The target was a bacterial winged helix-turn-helix transcriptional regulator.

Target sequence: MRGVGLRTTQYSLLQLLRRSGEVRQRDLAALTRHDATSLTRSLRPLVAARWVAVRAGDDRREKWFTITAAGVAKLDEARPAWERAQARMRALLPEGAWRGLLATLPEVARLTTGA

Starting binder sequence: HHPSPKEEGMVGFLDVFVSMLAMNYPDEAKEIEELRNTIRAASKAGNFDLISRMVKMFAKPMKADPELKEDLLDSMDFKNASPSTKKFIKKALA

Predicted complex (target, then binder):
């Protein structure tokens, strides 16, 4: 990812915004499972780069975020590097490897089956 | 039983790791939620042997791959983690 000037986390945030359209700060925080302050700090470089636009809503305390056309173009530029990063991370989750650990605990097995 | 700082650090590492995976790998969301629920259940039950084995399973490849290590350390989840969790993660991946 470093060769394209975009960190993996920044790519993930842009991709989430591309899927979500215009979204409130609170809803984006819920989707990422982070508080609004942490999310805003992570979005600040993306707003400065003009890949993300921010506006105040009708409630002046709410902020809305959307990916810009430049942000979409940056995603397309970065896609090959992101795909390589995905392949490296997927090696940490070989199919079945961590599922063997799940089978060692009855409480855990019950929770994971969801029946 | 009150979790030791090491036990808290191990759970914190797994929480950071799983949250980073959920953010970065949306196509794996079902498996990542199962993993998150497993960590939560094991921690609630005090099964820190399972927690320790999970930490070793995930730390080993990250120690061998500097780009994977950097992705974790750059994540929002790491940056927002407690000082004790950050300390544990840095030591575990050293």
């Amino acid at each position: 990812m470093r060769g394209v000037g975009l960190r993996t986390t920044q790519y993930s945030l842009l991709q989430l915004l591309r899927r979500s359209g215009e979204v409130r700060q609170r809803d984006l925080a819920a989707l990422t499972r982070h508080d609004a302050t942490s999310l805003t700090r992570s979005l600040r470089p993306l707003v400065a780069a003009r890949w993300v636009a921010v506006r105040a809503g009708d409630d002046r305390r709410e902020k809305w975020f959307t990916i810009t056309a430049a942000g979409v173009a940056k995603l397309d530029e970065a896609r090959p590097a992101w795909e390589r990063a995905q392949a490296r991370m997927r090696a940490l989750l070989p199919e079945g490897a961590w599922r063997g650990l799940l089978a060692t605990l009855p409480e855990v097995a019950r929770l994971t089956t969801g029946a | 039983h009150h979790p030791s700082p090491k036990e808290e650090g191990m759970v914190g590492f797994l929480d950071v790791f799983v949250s980073m995976l959920a953010m970065n790998y949306p196509d794996e969301a079902k498996e990542i939620e199962e993993l998150r629920n497993t960590i939560r259940a094991a921690s609630k039950a005090g099964n820190f042997d399972l927690i320790s084995r999970m930490v070793k399973m995930f730390a080993k490849p990250m120690k061998a791959d500097p780009e994977l290590k950097e992705d974790l350390l750059d994540s929002m989840d790491f940056k927002n983690a407690s000082p004790s969790t950050k300390k544990f993660i840095k030591k575990a991946l050293a």

All structures and effects on binding described here were computed, and none has been tested by experiment.

The first design carried E31F, in helix 2 of the binder, and came out behind the starting sequence in the prediction. The glutamate had rested against target W98, near the like charge of target E95. Phenylalanine removed that charge, but the complex could no longer be modeled reliably, so the cause of the setback was unclear.

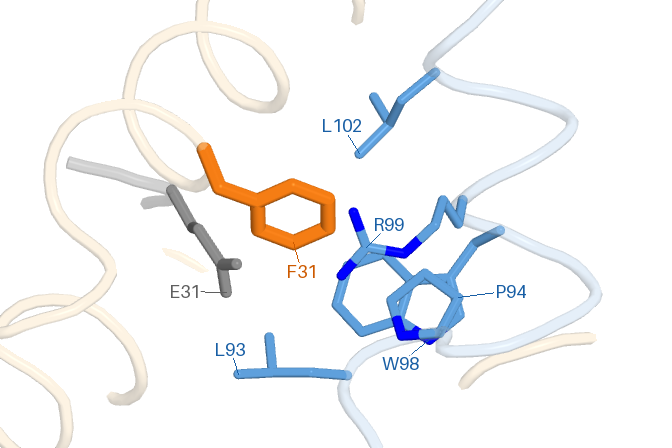
E31F with target L93, W98, R99 and L102, showing the old side chain in gray, the new one in orange and target residues in blue. Throughout, dashed lines are the polar contacts of just the one model drawn; the text goes by what most predictions agree on, which may be fewer bonds.

D77A, in helix 4, scored about the same as the start. The aspartate had lain against target H34 and hydrogen-bonded to it, whereas alanine only grazed it. The bond apparently added little, as is common when water can take a polar partner's place. Like every mutation that merely tied, D77A was not carried forward.

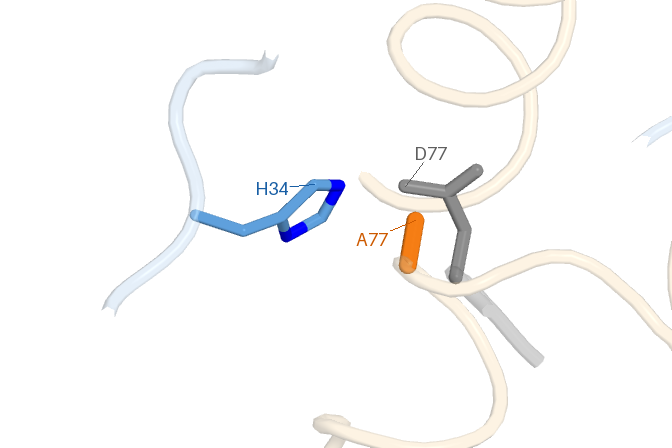
D77A beside target H34.

The loop mutation N47D also left the prediction essentially unchanged. Asparagine had just reached target L105, and aspartate lay against target V108. Elsewhere, binder E31 and T38 gained contacts with target W98, and binder R53 met target L101, without any net benefit.

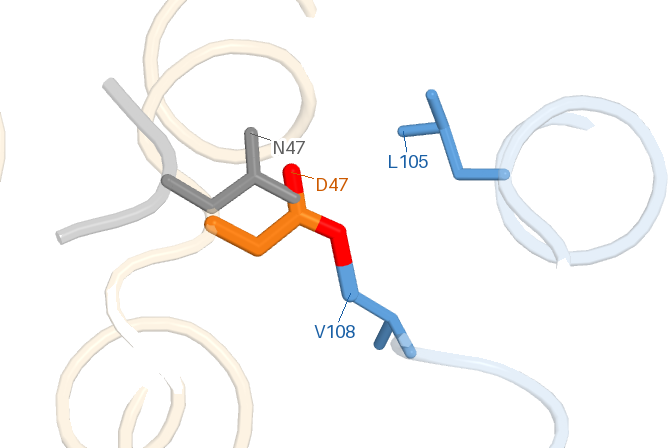
N47D with target L105 and V108.

With L35E in helix 2, the binder was predicted to bind more weakly, and the start remained the best design so far. Leucine had sat against target W98, while the glutamate variant had no dependable placement on the target. A charged group was probably a poor substitute beside this largely nonpolar ring, since burying a carboxylate means stripping away its water.

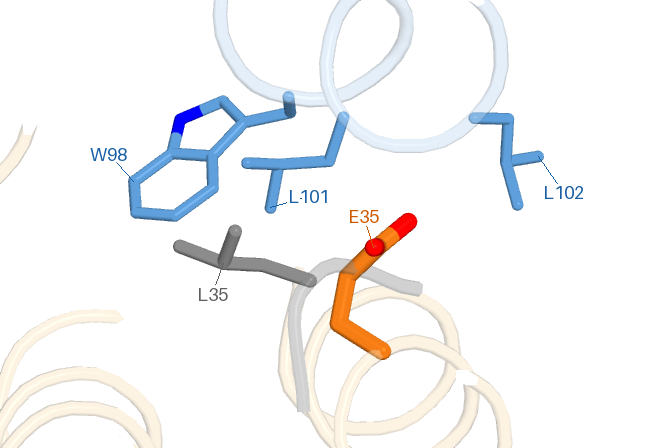
L35E with target W98, L101 and L102.

F17L, in helix 1, was superior by the score and gave the new best design so far. Neither side chain made a lasting contact with the target. Binder R53 gained a contact with target L101, but it had also done so with N47D, to no advantage. The smaller residue may have adjusted the binder's own packing; the contacts did not explain the gain.

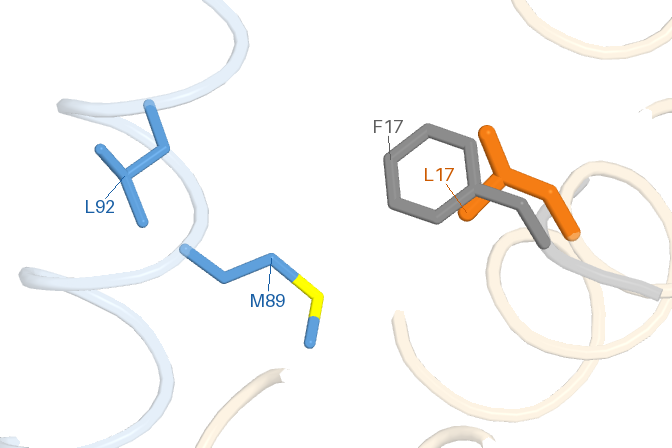
F17L with target M89 and L92.

Adding S75W, in helix 4, to the F17L design put it behind in the prediction. Serine had only brushed target T9, whereas tryptophan hydrogen-bonded to target T8 and lay against T9 and S12. The binder also shifted, gaining contacts with target R33 and W98, while binder Y25 left target Q86 and binder L50 and R53 left target L101. Making room for the large ring may have cost more than its contacts returned, and the mutation was dropped.

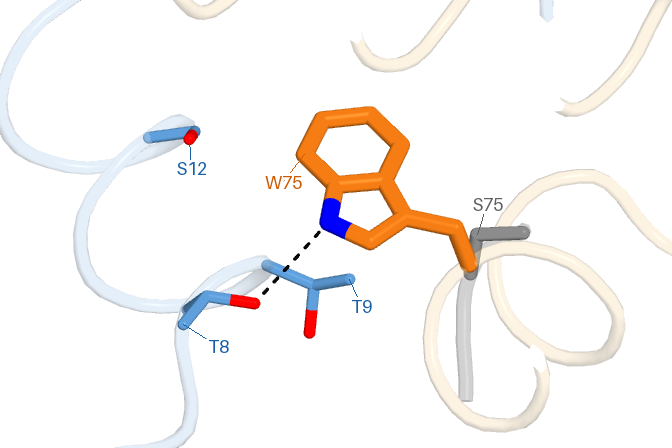
S75W with target T8, T9 and S12.

A41Q, in helix 2, tied with the F17L design. A glancing contact with target T112 gave way to an equally faint one with L111, and binder E31 lost a salt bridge to target R99. The position seemed too peripheral for a longer polar side chain to matter.

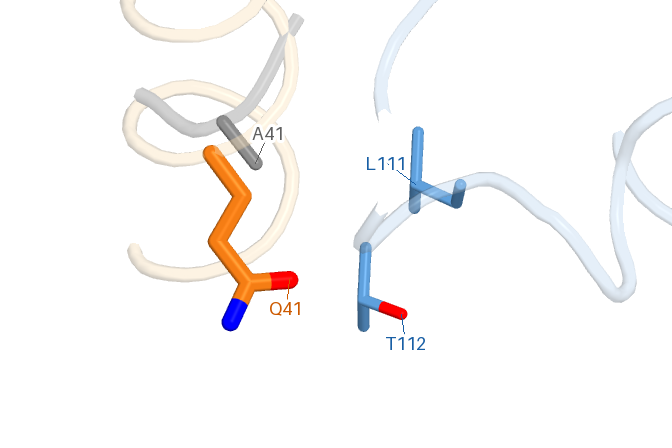
A41Q near target L111 and T112.

Next door, A42G made no appreciable difference to the score. Neither residue touched the target consistently, though binder F58 lost its contact with target W98. Glycine tends to destabilize helices, but no such penalty was evident here.

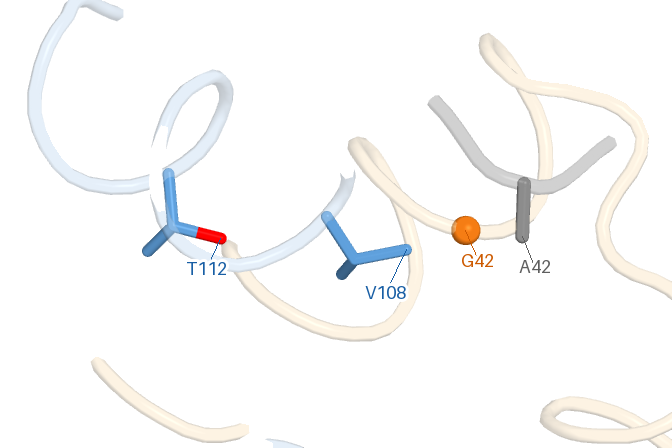
A42G with target V108 and T112.

The design with Y25L, in the loop after helix 1, was predicted to bind far more tightly. Tyrosine had contacted target Q86 and M89, and leucine kept both while also reaching R90. Binder N24 and M62 gained contacts with target M89 and L92, respectively, although binder F58 lost target W98 and binder R40 approached the like charge of target R33. The compact, branched side chain probably fitted this target helix better than a long aromatic one. Y25L joined F17L in the best design so far.

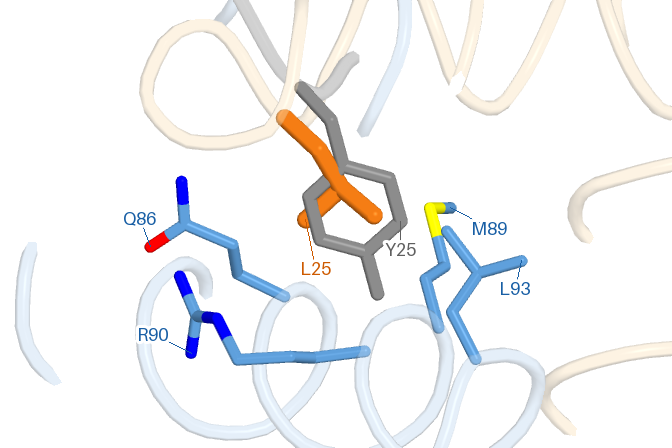
Y25L among target Q86, M89, R90 and L93.

On that background, D77T in helix 4 came out level. Like alanine before it, threonine gave up the hydrogen bond to target H34 and kept only a marginal contact. The two results together suggested that the bond was dispensable.

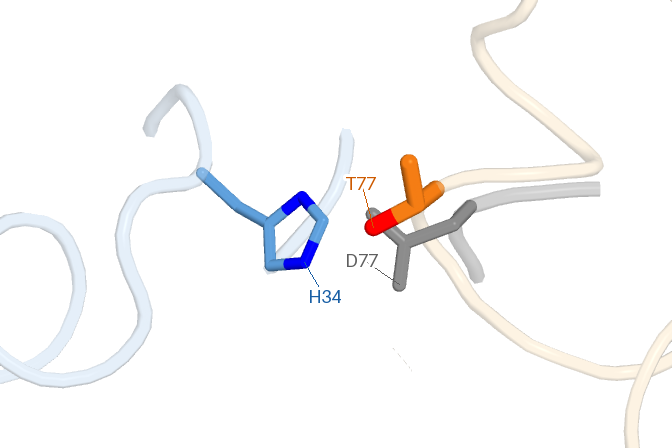
D77T beside target H34.

A45G, in helix 2, neither helped nor hurt in the prediction. Alanine had skimmed target L111, glycine made no persistent contact, and binder L50 parted from target V108. This edge of the interface again appeared to contribute little.

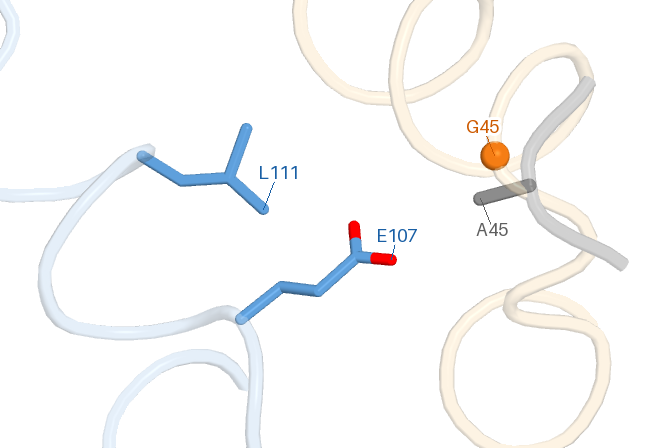
A45G with target E107 and L111.

The score also held steady with M62I, in helix 3. Methionine and isoleucine both rested on target L92, so either nonpolar shape seemed adequate to cover it.

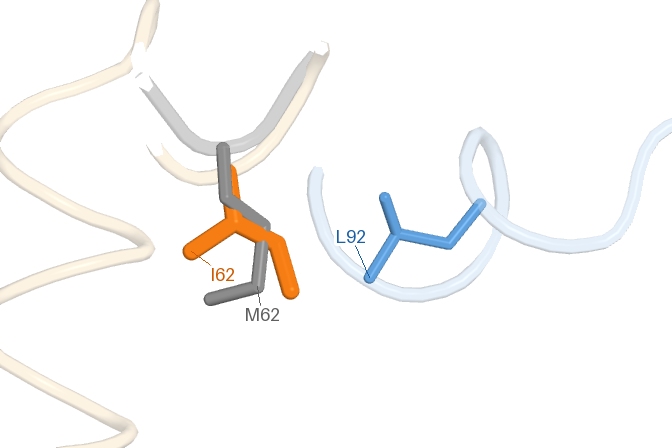
M62I against target L92.

L35M, in helix 2, was predicted to bind about as tightly as the best design so far. Methionine kept the contact with target W98 and added target L93. Around that tryptophan, binder F58 gained a contact while binder E31 and E34 lost theirs. Set beside L35E, this suggested that nonpolar character mattered more than exact shape at position 35.

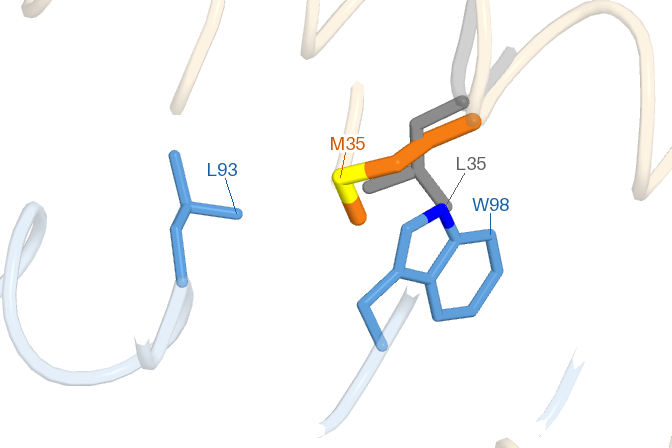
L35M with target L93 and W98.

M23L, in helix 1, produced another tie. Methionine had reached target S12 and L13, while the shorter leucine met only S12. The contact with target L13 was apparently expendable.

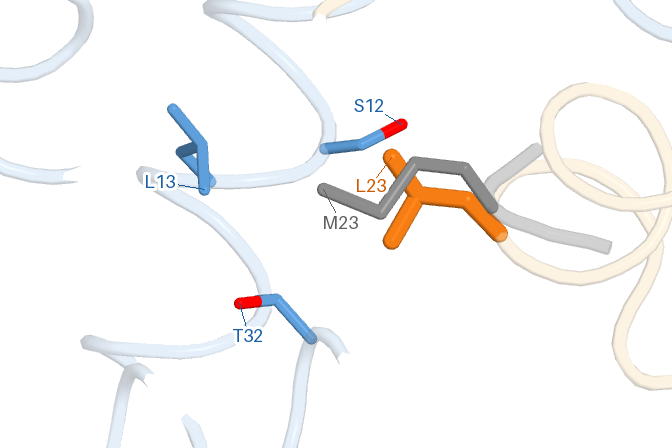
M23L with target S12, L13 and T32.

At the end of the same helix, N24G left the score about where it was. Removing the side chain cost a hydrogen bond to target S12 and a contact with target M89, but the backbone hydrogen bond to target Q86 survived. Binder F58 also regained target W98, while binder M23 and D71 lost contacts. Either the asparagine side chain contributed little or the changes offset one another.

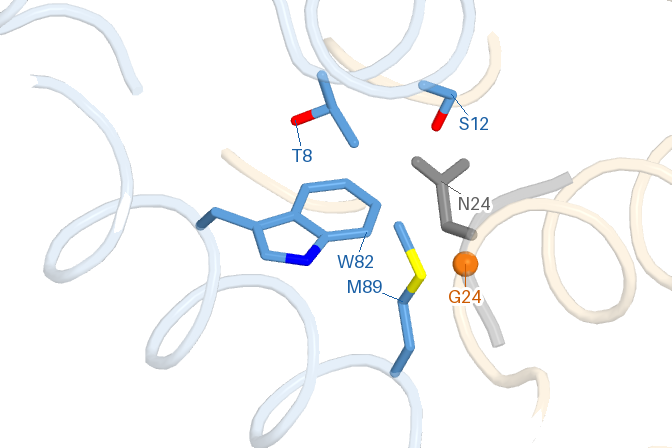
N24G with target T8, S12, W82 and M89.

S75W in helix 4, now made alongside both F17L and Y25L, came out ahead in the prediction and was kept. In place of serine's slight contact with target T9, tryptophan hydrogen-bonded to target T8 and covered T8, T9 and S12. Binder D74 and F78 also settled against target T9, and binder N24 gained a hydrogen bond to target W82. The losses included the hydrogen bond from binder D71 to target T8. Only Y25L distinguished this design from the earlier S75W design, so leucine at 25 plausibly let the binder seat the ring without the unfavorable shift.

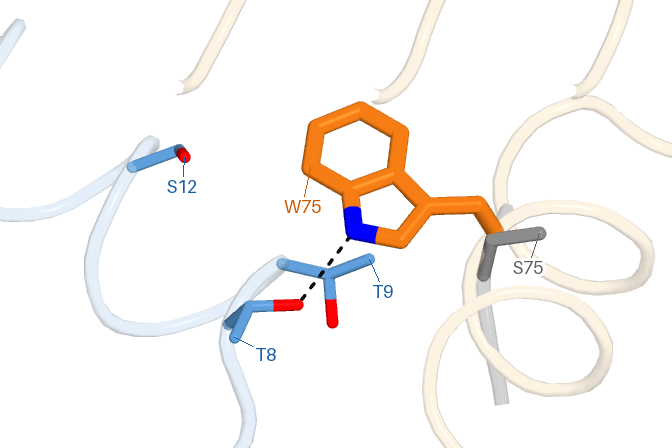
S75W in the Y25L background, with target T8, T9 and S12.

E31I, in helix 2, was far inferior by the score and was not kept. In the best design so far, the glutamate had touched target L93 and hydrogen-bonded to target W98. No trustworthy arrangement of the complex emerged with isoleucine, so its contacts were unknown. Since phenylalanine had also fallen behind here, the position probably favored a polar side chain despite its nonpolar neighbors.

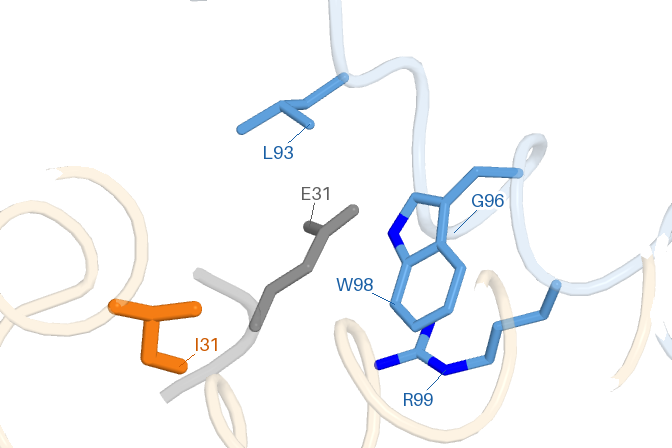
E31I laid onto the earlier design's pose, with target L93, G96, W98 and R99.

The best design overall combined F17L, Y25L and S75W. It came out far ahead of the start in the prediction, and its interface was modeled with confidence.

Final binder sequence: HHPSPKEEGMVGFLDVLVSMLAMNLPDEAKEIEELRNTIRAASKAGNFDLISRMVKMFAKPMKADPELKEDLLDWMDFKNASPSTKKFIKKALA

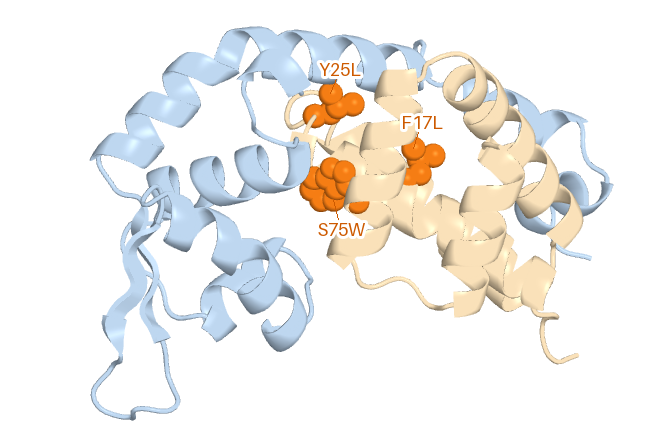
The whole final complex, with the target in pale blue, the binder in pale orange and the side chains changed by F17L, Y25L and S75W as orange spheres.

The predictions favored a binder that covered the target's nonpolar surface with nonpolar side chains. Binder M20, L21, L25, F58, M62 and L68 gathered around target M89, L92 and L93, while binder L35, L50, M54 and M57 covered the stretch from target W98 to L105. Among the positions varied, leucine was strongly preferred to tyrosine at 25, leucine or methionine served at 35, and methionine or isoleucine at 62. Leucine was also favored at 17, without steady target contact. Tryptophan at 75 extended the interface over target T8, T9 and S12, but helped only once L25 was present.

On the polar side, the predictions favored keeping glutamate at 31, beside target W98. Binder E28, E34, E67 and D74 formed modeled salt bridges with target R90, R99, R88 and R7, respectively, though none was tested by mutation. Binder positions 23, 24, 41, 42, 45, 47 and 77 were indifferent to the substitutions tried. The changes to avoid, by these predictions, were a negative charge at 35, a bulky nonpolar residue at 31, and tryptophan at 75 combined with tyrosine at 25.